User: Target, a bacterial heavy-metal-associated domain-containing protein: MKKNLLILILFFSSVFSQDSNLEVEKDQLVVEVSGMVCAMCAFGIQEGLSELSFLNEKAYKDDGINIDLDTQMIYIPIDLSKKIDEWEAIQIINDAGYDTVAIYTNFDGNKIEKKTIPKLVG

Starting nanobody, numbered sequentially along the chain: QVQLQESGGGSVQAGGSLRLSCVASGSIFSKLSFDWYRQAPGKQRELVAGISSRGITGYGDFVKGRFTISRDNAKNTVYLQMDSLKPEDTAVYYCAAFRPRNPRPEDIYWGHGTQVTVSS

The predicted pose of the binder on its target:
């Protein structure tokens, strides 16, 4: 009897999106999540992200951390003079109980870059 | 201003079903997101389900496929269908409405709650 082992090869690709539906500023980290529909959960994520080491403190005081539950996007104001540790933000969101799908940046000001965050298959 | 009125609560035996309704007053229903929360005596309020203004849904971990949230924009109503009810589902269920962009605690509209009691 031959056992057929089906190996699902997860296709990982870095794709630079030219679709302008999403706007990302140079001083902004945009995080796409899944399952973030709860108002009180959004408050917890905002509180956790307010402690980011690279947060733009002035922009945060003016506008806070913007969350859009319809698009599942979190808009984080960042201080480009500091080291931007994207994994710090991911960890805070994951600790709040939500999966991170992708991160979007525009550090050169001319091109939105997307990093897809793979999920562990349970 | 938005006012919320929950209904459909009551007593049911374990394994039974209930359908909660949350009727929202006001002309902005289609622009709002809605959550159902529950609170049992001596416990913290916890998420049951949420539905965004665009129909994206999410559920608390304890739901495990037993409950379904839906909305009917024509009737300004959000529903929570609760199936396979267990005694631990006994709680007051609250509807909450909020704008999906930049929700803030002071801008949440809360209903008065409806009691659900599940007996063994």
């Amino acid at each position: 009897m031959k056992k057929n082992l089906l190996i699902l090869i997860l296709f990982f690709s870095s794709v630079f999106s030219q679709d302008s539906n999403l706007e990302v500023e140079k001083d902004q980290l945009v995080v796409e999540v899944s399952g973030m529909v709860c108002a009180m959960c959004a408050f917890g994520i905002q509180e956790g992200l307010s402690e980011l080491s690279f947060l733009n403190e002035k922009a945060y005081k003016d506008d806070g951390i913007n969350i859009d539950l319809d698009t599942q996007m979190i808009y984080i104001p960042i201080d480009l003079s500091k080291k931007i540790d994207e994994w710090e933000a991911i960890q805070i969101i994951n600790d709040a109980g939500y999966d991170t799908v992708a991160i979007y940046t525009n550090f050169d000001g001319n091109k939105i870059e997307k990093k897809t965050i793979p999920k562990l298959v349970g | 201003q938005v006012q919320l009125q929950e209904s459909g609560g009551g007593s049911v035996q374990a394994g039974g079903s209930l359908r909660l309704s949350c009727v929202a007053s006001g002309s902005i229903f289609s622009k709002l997101s809605f959550d159902w929360y529950r609170q049992a005596p001596g416990k913290q309020r916890e998420l049951v389900a949420g539905i965004s203004s665009r129909g994206i849904t999410g559920y608390g971990d304890f739901v495990k496929g037993r409950f379904t949230i839906s909305r009917d924009n024509a009737k300004n109503t959000v529903y929570l269908q609760m199936d396979s009810l267990k005694p631990e589902d006994t709680a007051v269920y609250y509807c909450a409405a909020f704008r999906p962009r930049n929700p803030r605690p002071e801008d949440i509209y809360w209903g008065h709650g409806t009691q659900v009691t599940v007996s063994s």

Where is the site?

Reply: It spans the target's helical Ala39, Met40, Ala42, Phe43, Gln46 and Asp63, strand residues Asn66, Ile67 and Asp68, and loop residues Val37, Cys38, Ile65, Leu69 and Asp70. All structures are predicted, and each verdict on binding is computed from their interfaces rather than measured. Residues belong to the nanobody unless assigned to the target.

User: What do Gly50Glu and Asn102Met do to the starting parent?

Reply: They are predicted to be strongly deleterious. In the parent, Gly50 in CDR2 grazes target Val37, while Asn102 in CDR3 hydrogen-bonds to target Asn66 and the Ile67 backbone. Methionine lacks that polar amide and glutamate adds bulk and charge, but without a reliable docked model neither can be singled out.

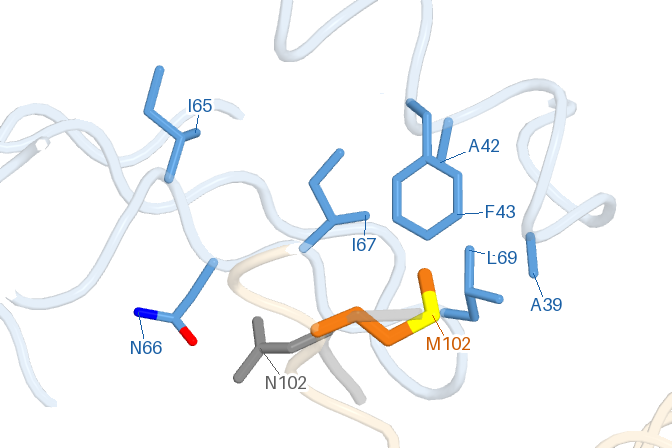
Asn102Met near target Asn66 and Ile67, with the old side chain gray, the new one orange and target residues blue. The close-ups each come from a single predicted structure, whose polar contacts are dashed; the text counts only contacts that most of the models share.

User: What about Arg54Gly with Asn102Ile?

Reply: This candidate is also predicted to be strongly deleterious, with no dependable placement. Glycine removes the CDR2 side chain resting against target Asp70. Isoleucine again removes the Asn102 amide, which may be needed to hold the target's strand.

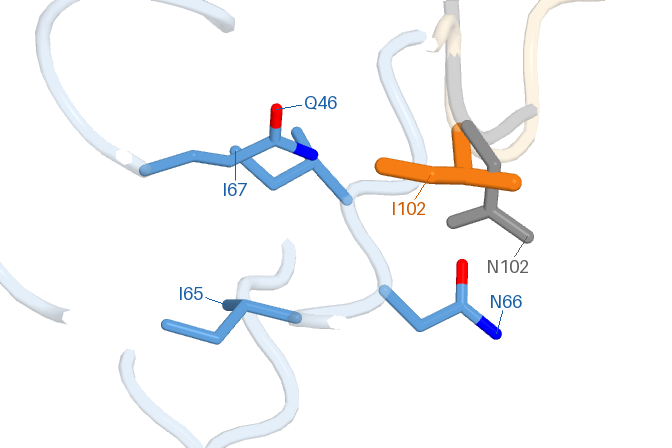
Asn102Ile beside target Ile65, Asn66 and Ile67.

User: And Thr57Ser with Phe98Trp?

Reply: The predicted effect is severely deleterious. Thr57 in CDR2 only brushes target Val37, whereas Phe98 in CDR3 nestles against target Ala39 and Leu69. Tryptophan may be too large there, though the candidate's position is too uncertain to show a clash.

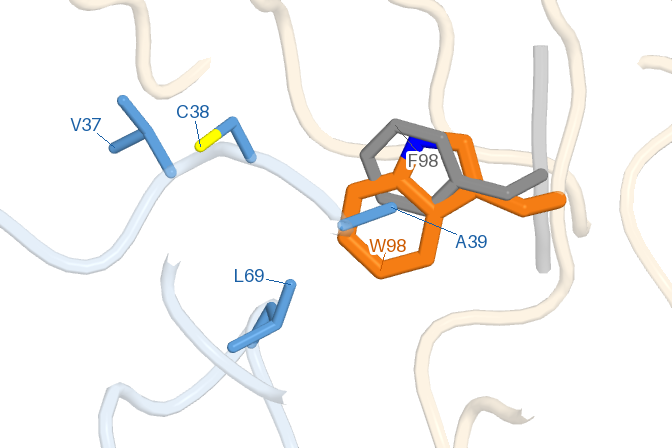
Phe98Trp near target Cys38, Ala39 and Leu69.

User: How do Pro100His and Arg104Ile fare in CDR3?

Reply: They are predicted to be highly deleterious, leaving the binding mode unresolved. Pro100 makes a backbone hydrogen bond with target Leu69 and lies against Asp70; Arg104 just reaches target Phe43. Losing proline's rigidity could disturb that backbone pairing, but the arginine change may also matter.

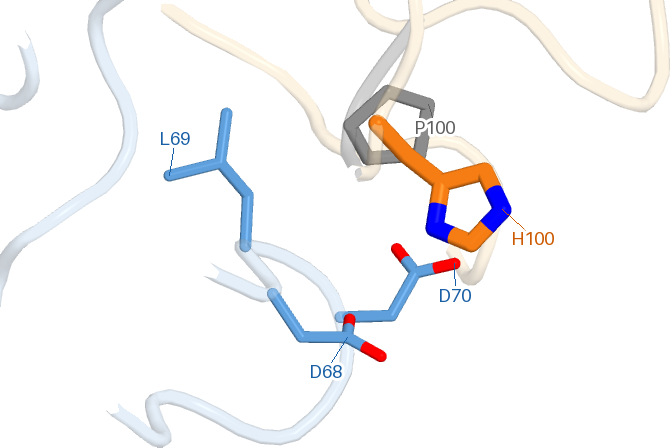
Pro100His beside target Asp68, Leu69 and Asp70.

User: What happens with Arg54Asn and Ile56Trp in CDR2?

Reply: The pair is predicted to be neutral. Asn54 stays against target Asp70 and adds a hydrogen bond to its backbone, while Trp56 only skims the target Val37 that isoleucine rested on. Phe98 replaces framework Tyr37 against target Cys38. Gains and losses may cancel, so the parent stays.

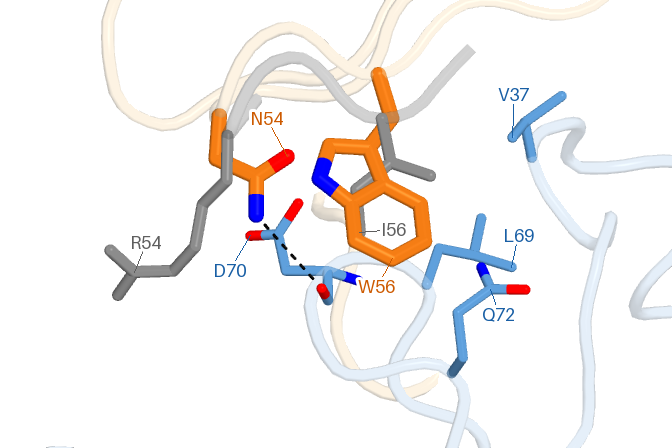
Ile56Trp and Arg54Asn near target Val37 and Asp70.

User: And Asp35Ser with Pro103Ile?

Reply: A large deleterious effect is predicted, with no trustworthy docking. Asp35 in CDR1 touches target Cys38 and hydrogen-bonds to the Ala39 backbone, which shorter serine may not reach. Pro103 in CDR3 lies against target Phe43, and replacing it could also loosen the loop.

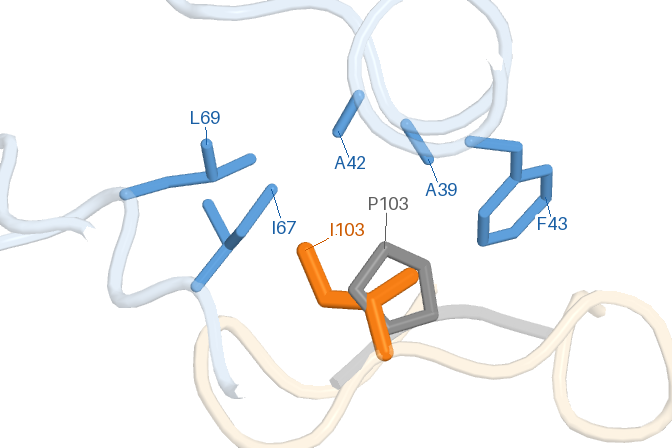
Pro103Ile near target Ala42, Phe43 and Leu69.

User: What if Pro103Ile comes with Ile108Leu?

Reply: That is predicted to be deleterious, though less so. Both CDR3 residues keep target Phe43. Ile103 adds target Leu69 and a backbone hydrogen bond to Gln46, and Leu108 adds target Ala39. However, an Asn102 bond to target Ile67 disappears, as do framework contacts from Tyr37 to target Cys38 and Trp110 to target Met40. Since Ile103 can dock here, Asp35Ser probably contributed to the previous result.

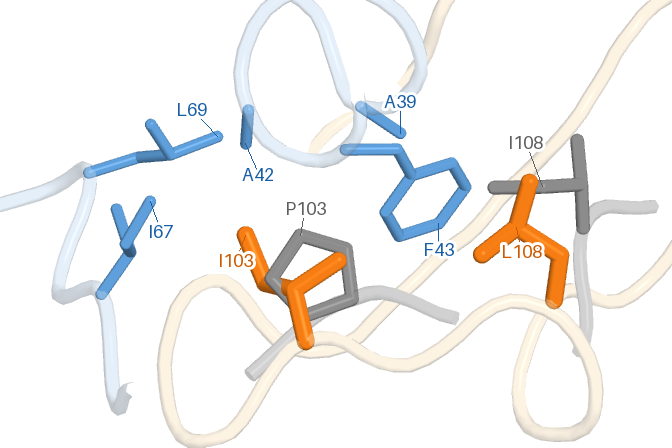
Pro103Ile and Ile108Leu around target Ala39, Phe43 and Leu69.

User: How about Ser52Ala and Arg54Leu?

Reply: The prediction is neutral. At CDR2 position 52, faint contact with target Leu69 and Asp70 dwindles to Asp70 alone. Leucine leans on target Asp70 as arginine did, suggesting that position 54 needs no positive charge.

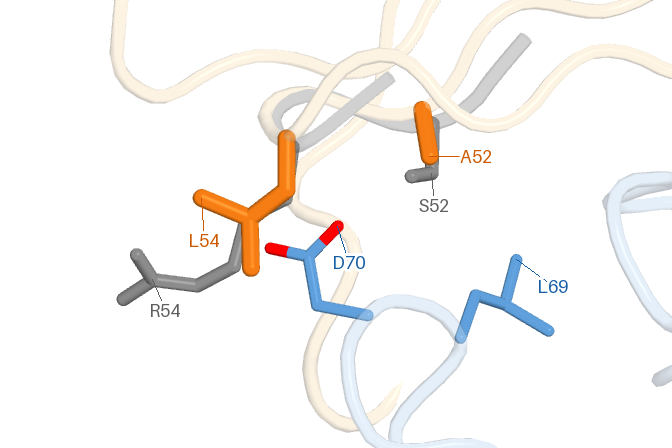
Arg54Leu and Ser52Ala beside target Leu69 and Asp70.

User: What do Gly50Asp and Gly58Asp do?

Reply: Together they are predicted to be deleterious. Both CDR2 aspartates press against target Val37, which the glycines hardly reached. Pro103 gains target Leu69, but Ile56 loses target Val37 and Tyr37 loses target Cys38. Putting carboxylates against a nonpolar side chain probably costs more than the contact returns.

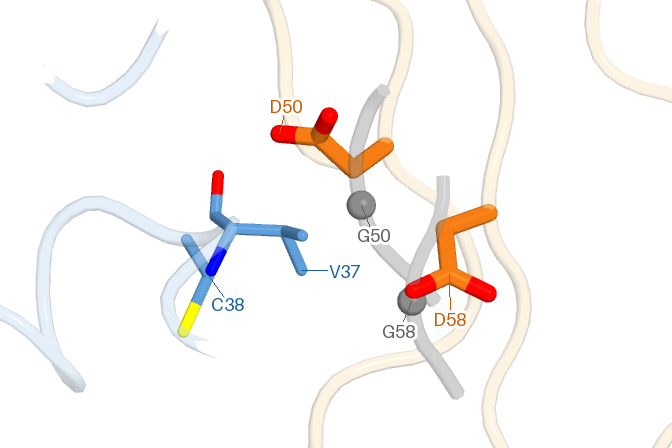
Gly50Asp and Gly58Asp near target Val37 and Cys38.

User: And Asn102Ile with Pro105Lys?

Reply: These changes are predicted to be strongly deleterious, and no credible complex emerges. Besides removing the amide that bonds to the target's strand, they put a flexible, charged residue where Pro105 in CDR3 meets target Phe43. Either could be responsible.

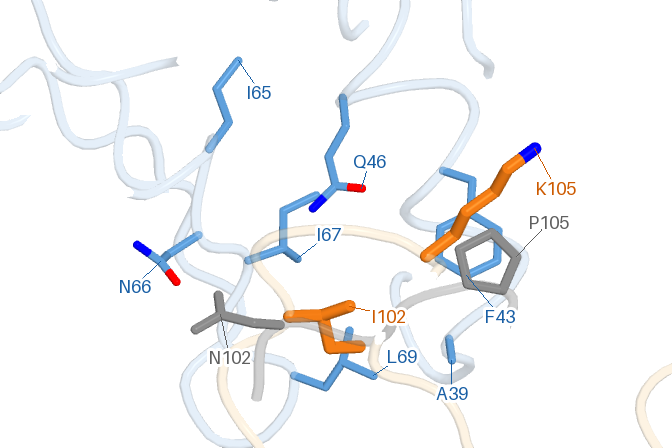
Asn102Ile and Pro105Lys near target Phe43, Asn66 and Ile67.

User: What about Ser52Gly with Arg54Asn?

Reply: This candidate is predicted to be beneficial and becomes the parent. Gly52 gives up serine's faint contacts, and Asn54 again hydrogen-bonds to the target's Asp70 backbone. Tyr37 gains a bond to the target's Ala39 backbone, while Ile56 leaves target Val37. Asn54 made the same bond in the neutral pairing with Trp56, so its partner seems to matter; glycine may help the loop settle.

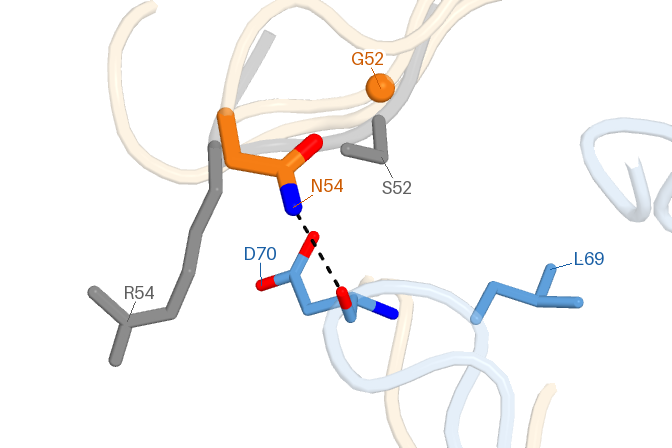
Arg54Asn and Ser52Gly beside target Leu69 and Asp70.

User: On that parent, what do Thr57Trp and Arg101Tyr do?

Reply: They are predicted to be neutral and are not kept. Trp57, like threonine, scarcely meets target Val37. Tyr101 in CDR3 stays against target Asp68 but loses the salt bridge arginine makes in this parent, while Ile56 gains target Val37 and Gln72. The salt bridge appears dispensable, or is compensated for.

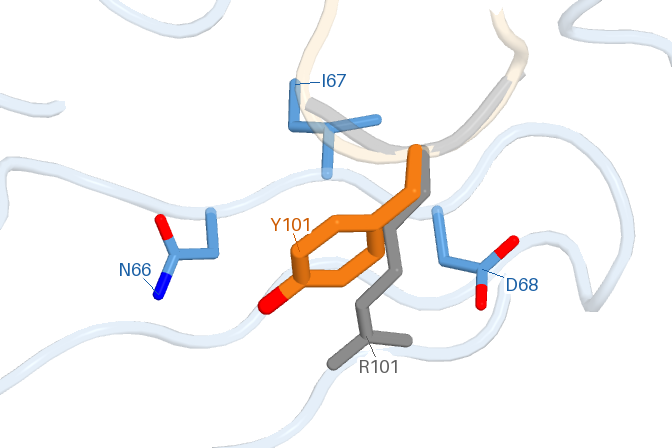
Arg101Tyr near target Asn66, Ile67 and Asp68.

User: And Gly50Ala with Arg101Gln?

Reply: A beneficial effect is predicted, making this the new parent. Alanine's methyl fits against target Val37 and Cys38, adding nonpolar contact without the charge of the acids tried there. Gln101 trades the salt bridge to target Asp68 for a hydrogen bond to Asp70. Phe98 gains target Cys38, although Tyr37 loses target Cys38 and Ala39, and Asn102 loses its bond to target Asn66. Either change could supply the benefit.

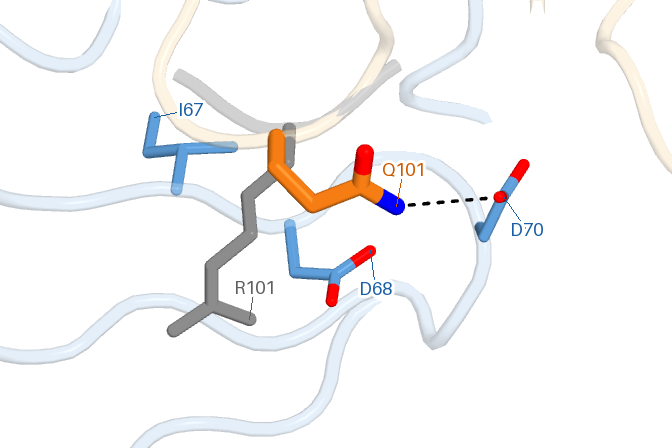
Arg101Gln near target Asp68 and Asp70.

User: What happens with Ala50Gly and Arg104Tyr?

Reply: The combination is predicted to be deleterious. Glycine gives up the snug fit against target Val37 and Cys38. In this parent, Arg104 hydrogen-bonds to target Asn66 and the Asp63 backbone, whereas tyrosine only grazes target Gln46 and Asp63. Contacts rearrange elsewhere too, and Gln101 loses its bond to target Asp70. Both changes plausibly cost something.

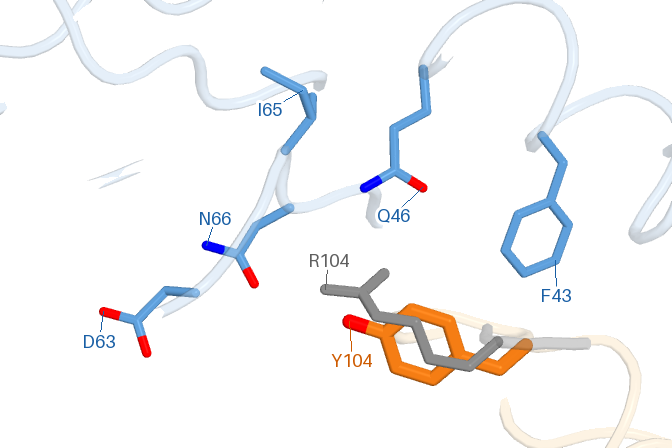
Arg104Tyr near target Gln46, Asp63 and Asn66.

User: How do Ser33Gly and Gly58Phe fare?

Reply: They are predicted to be deleterious. Gly33 in CDR1 drops a marginal contact with target Asp70. Phe58 reaches target Gly35 and Val37, and Pro103 closes on target Phe43 and Leu69, but Arg104 loses its bond to target Asp63. The ring may shift the nanobody, though the contacts give no clear explanation.

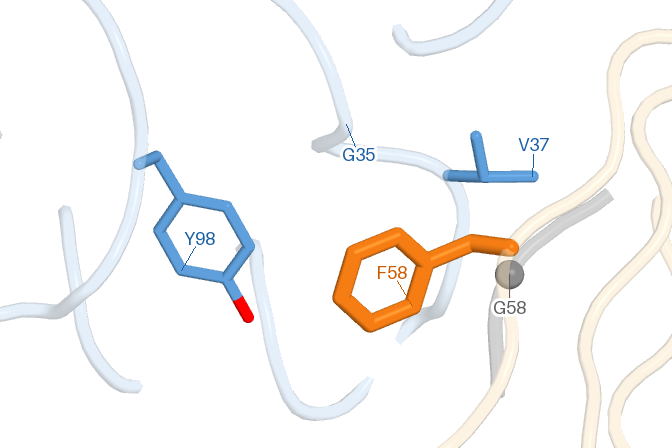
Gly58Phe near target Gly35, Val37 and Tyr98.

User: And Gln101Arg with Pro103Phe?

Reply: The predicted outcome is strongly deleterious. Arg101 restores the salt bridge to target Asp68 at the expense of the Asp70 bond. Phe103 sits against target Ala39, Ala42, Phe43 and Leu69, where this parent's proline makes only light contact, and Asn102 loses a bond to target Ile67. That loss also accompanied Ile103, suggesting that bulk here pulls CDR3 away from the strand.

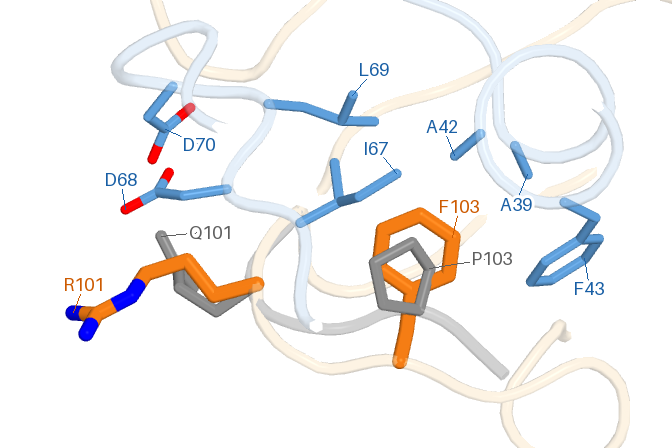
Pro103Phe and Gln101Arg near target Phe43, Ile67, Asp68 and Asp70.

User: Which design is best overall?

Reply: The one carrying Gly50Ala, Ser52Gly, Arg54Asn and Arg101Gln: QVQLQESGGGSVQAGGSLRLSCVASGSIFSKLSFDWYRQAPGKQRELVAAIGSNGITGYGDFVKGRFTISRDNAKNTVYLQMDSLKPEDTAVYYCAAFRPQNPRPEDIYWGHGTQVTVSS

Together these changes are predicted to be strongly beneficial relative to the start, although the modelled interface is only moderately confident.

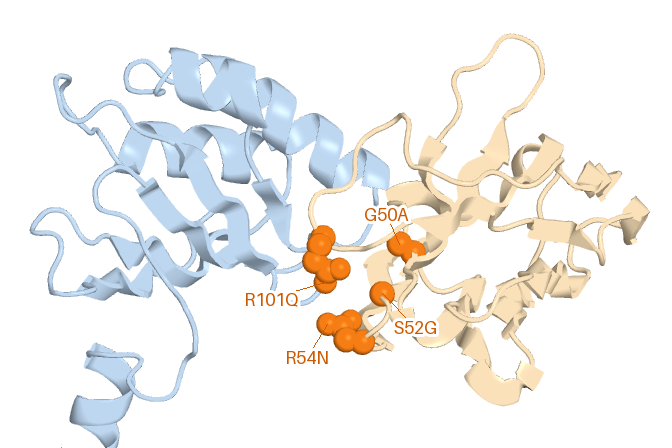
The final complex, with the target pale blue, the nanobody pale orange and side chains differing from the start as orange spheres.

User: What does this target want from a binder?

Reply: The predictions favor a CDR3 that pairs with the target's backbone, Pro100 at Leu69 and Asn102 at Ile67, with Arg104 bonding to target Asp63 and Asn66. Around target Asp70 they favor uncharged polar side chains, Ser53, Asn54 and Gln101, with glycine at 52.

For the target's Val37 to Met40 stretch, they favor small Ala50, nonpolar Leu47 and Phe98, and backbone hydrogen bonds from Asp35 and Tyr37. Compact, nonpolar Pro105 and Ile108 cover target Phe43.

They disfavor acids facing target Val37, bulk at 58 or 103, and replacing Asn102 with a hydrophobic residue. Replacements of Asp35, Phe98, Pro100 and Pro105 also appear in strongly deleterious candidates. Because every change has a partner, these preferences remain inferences, but added contact repeatedly fails to help when existing hydrogen bonds are lost around the target's strand and Asp63 and the newcomer is bulky.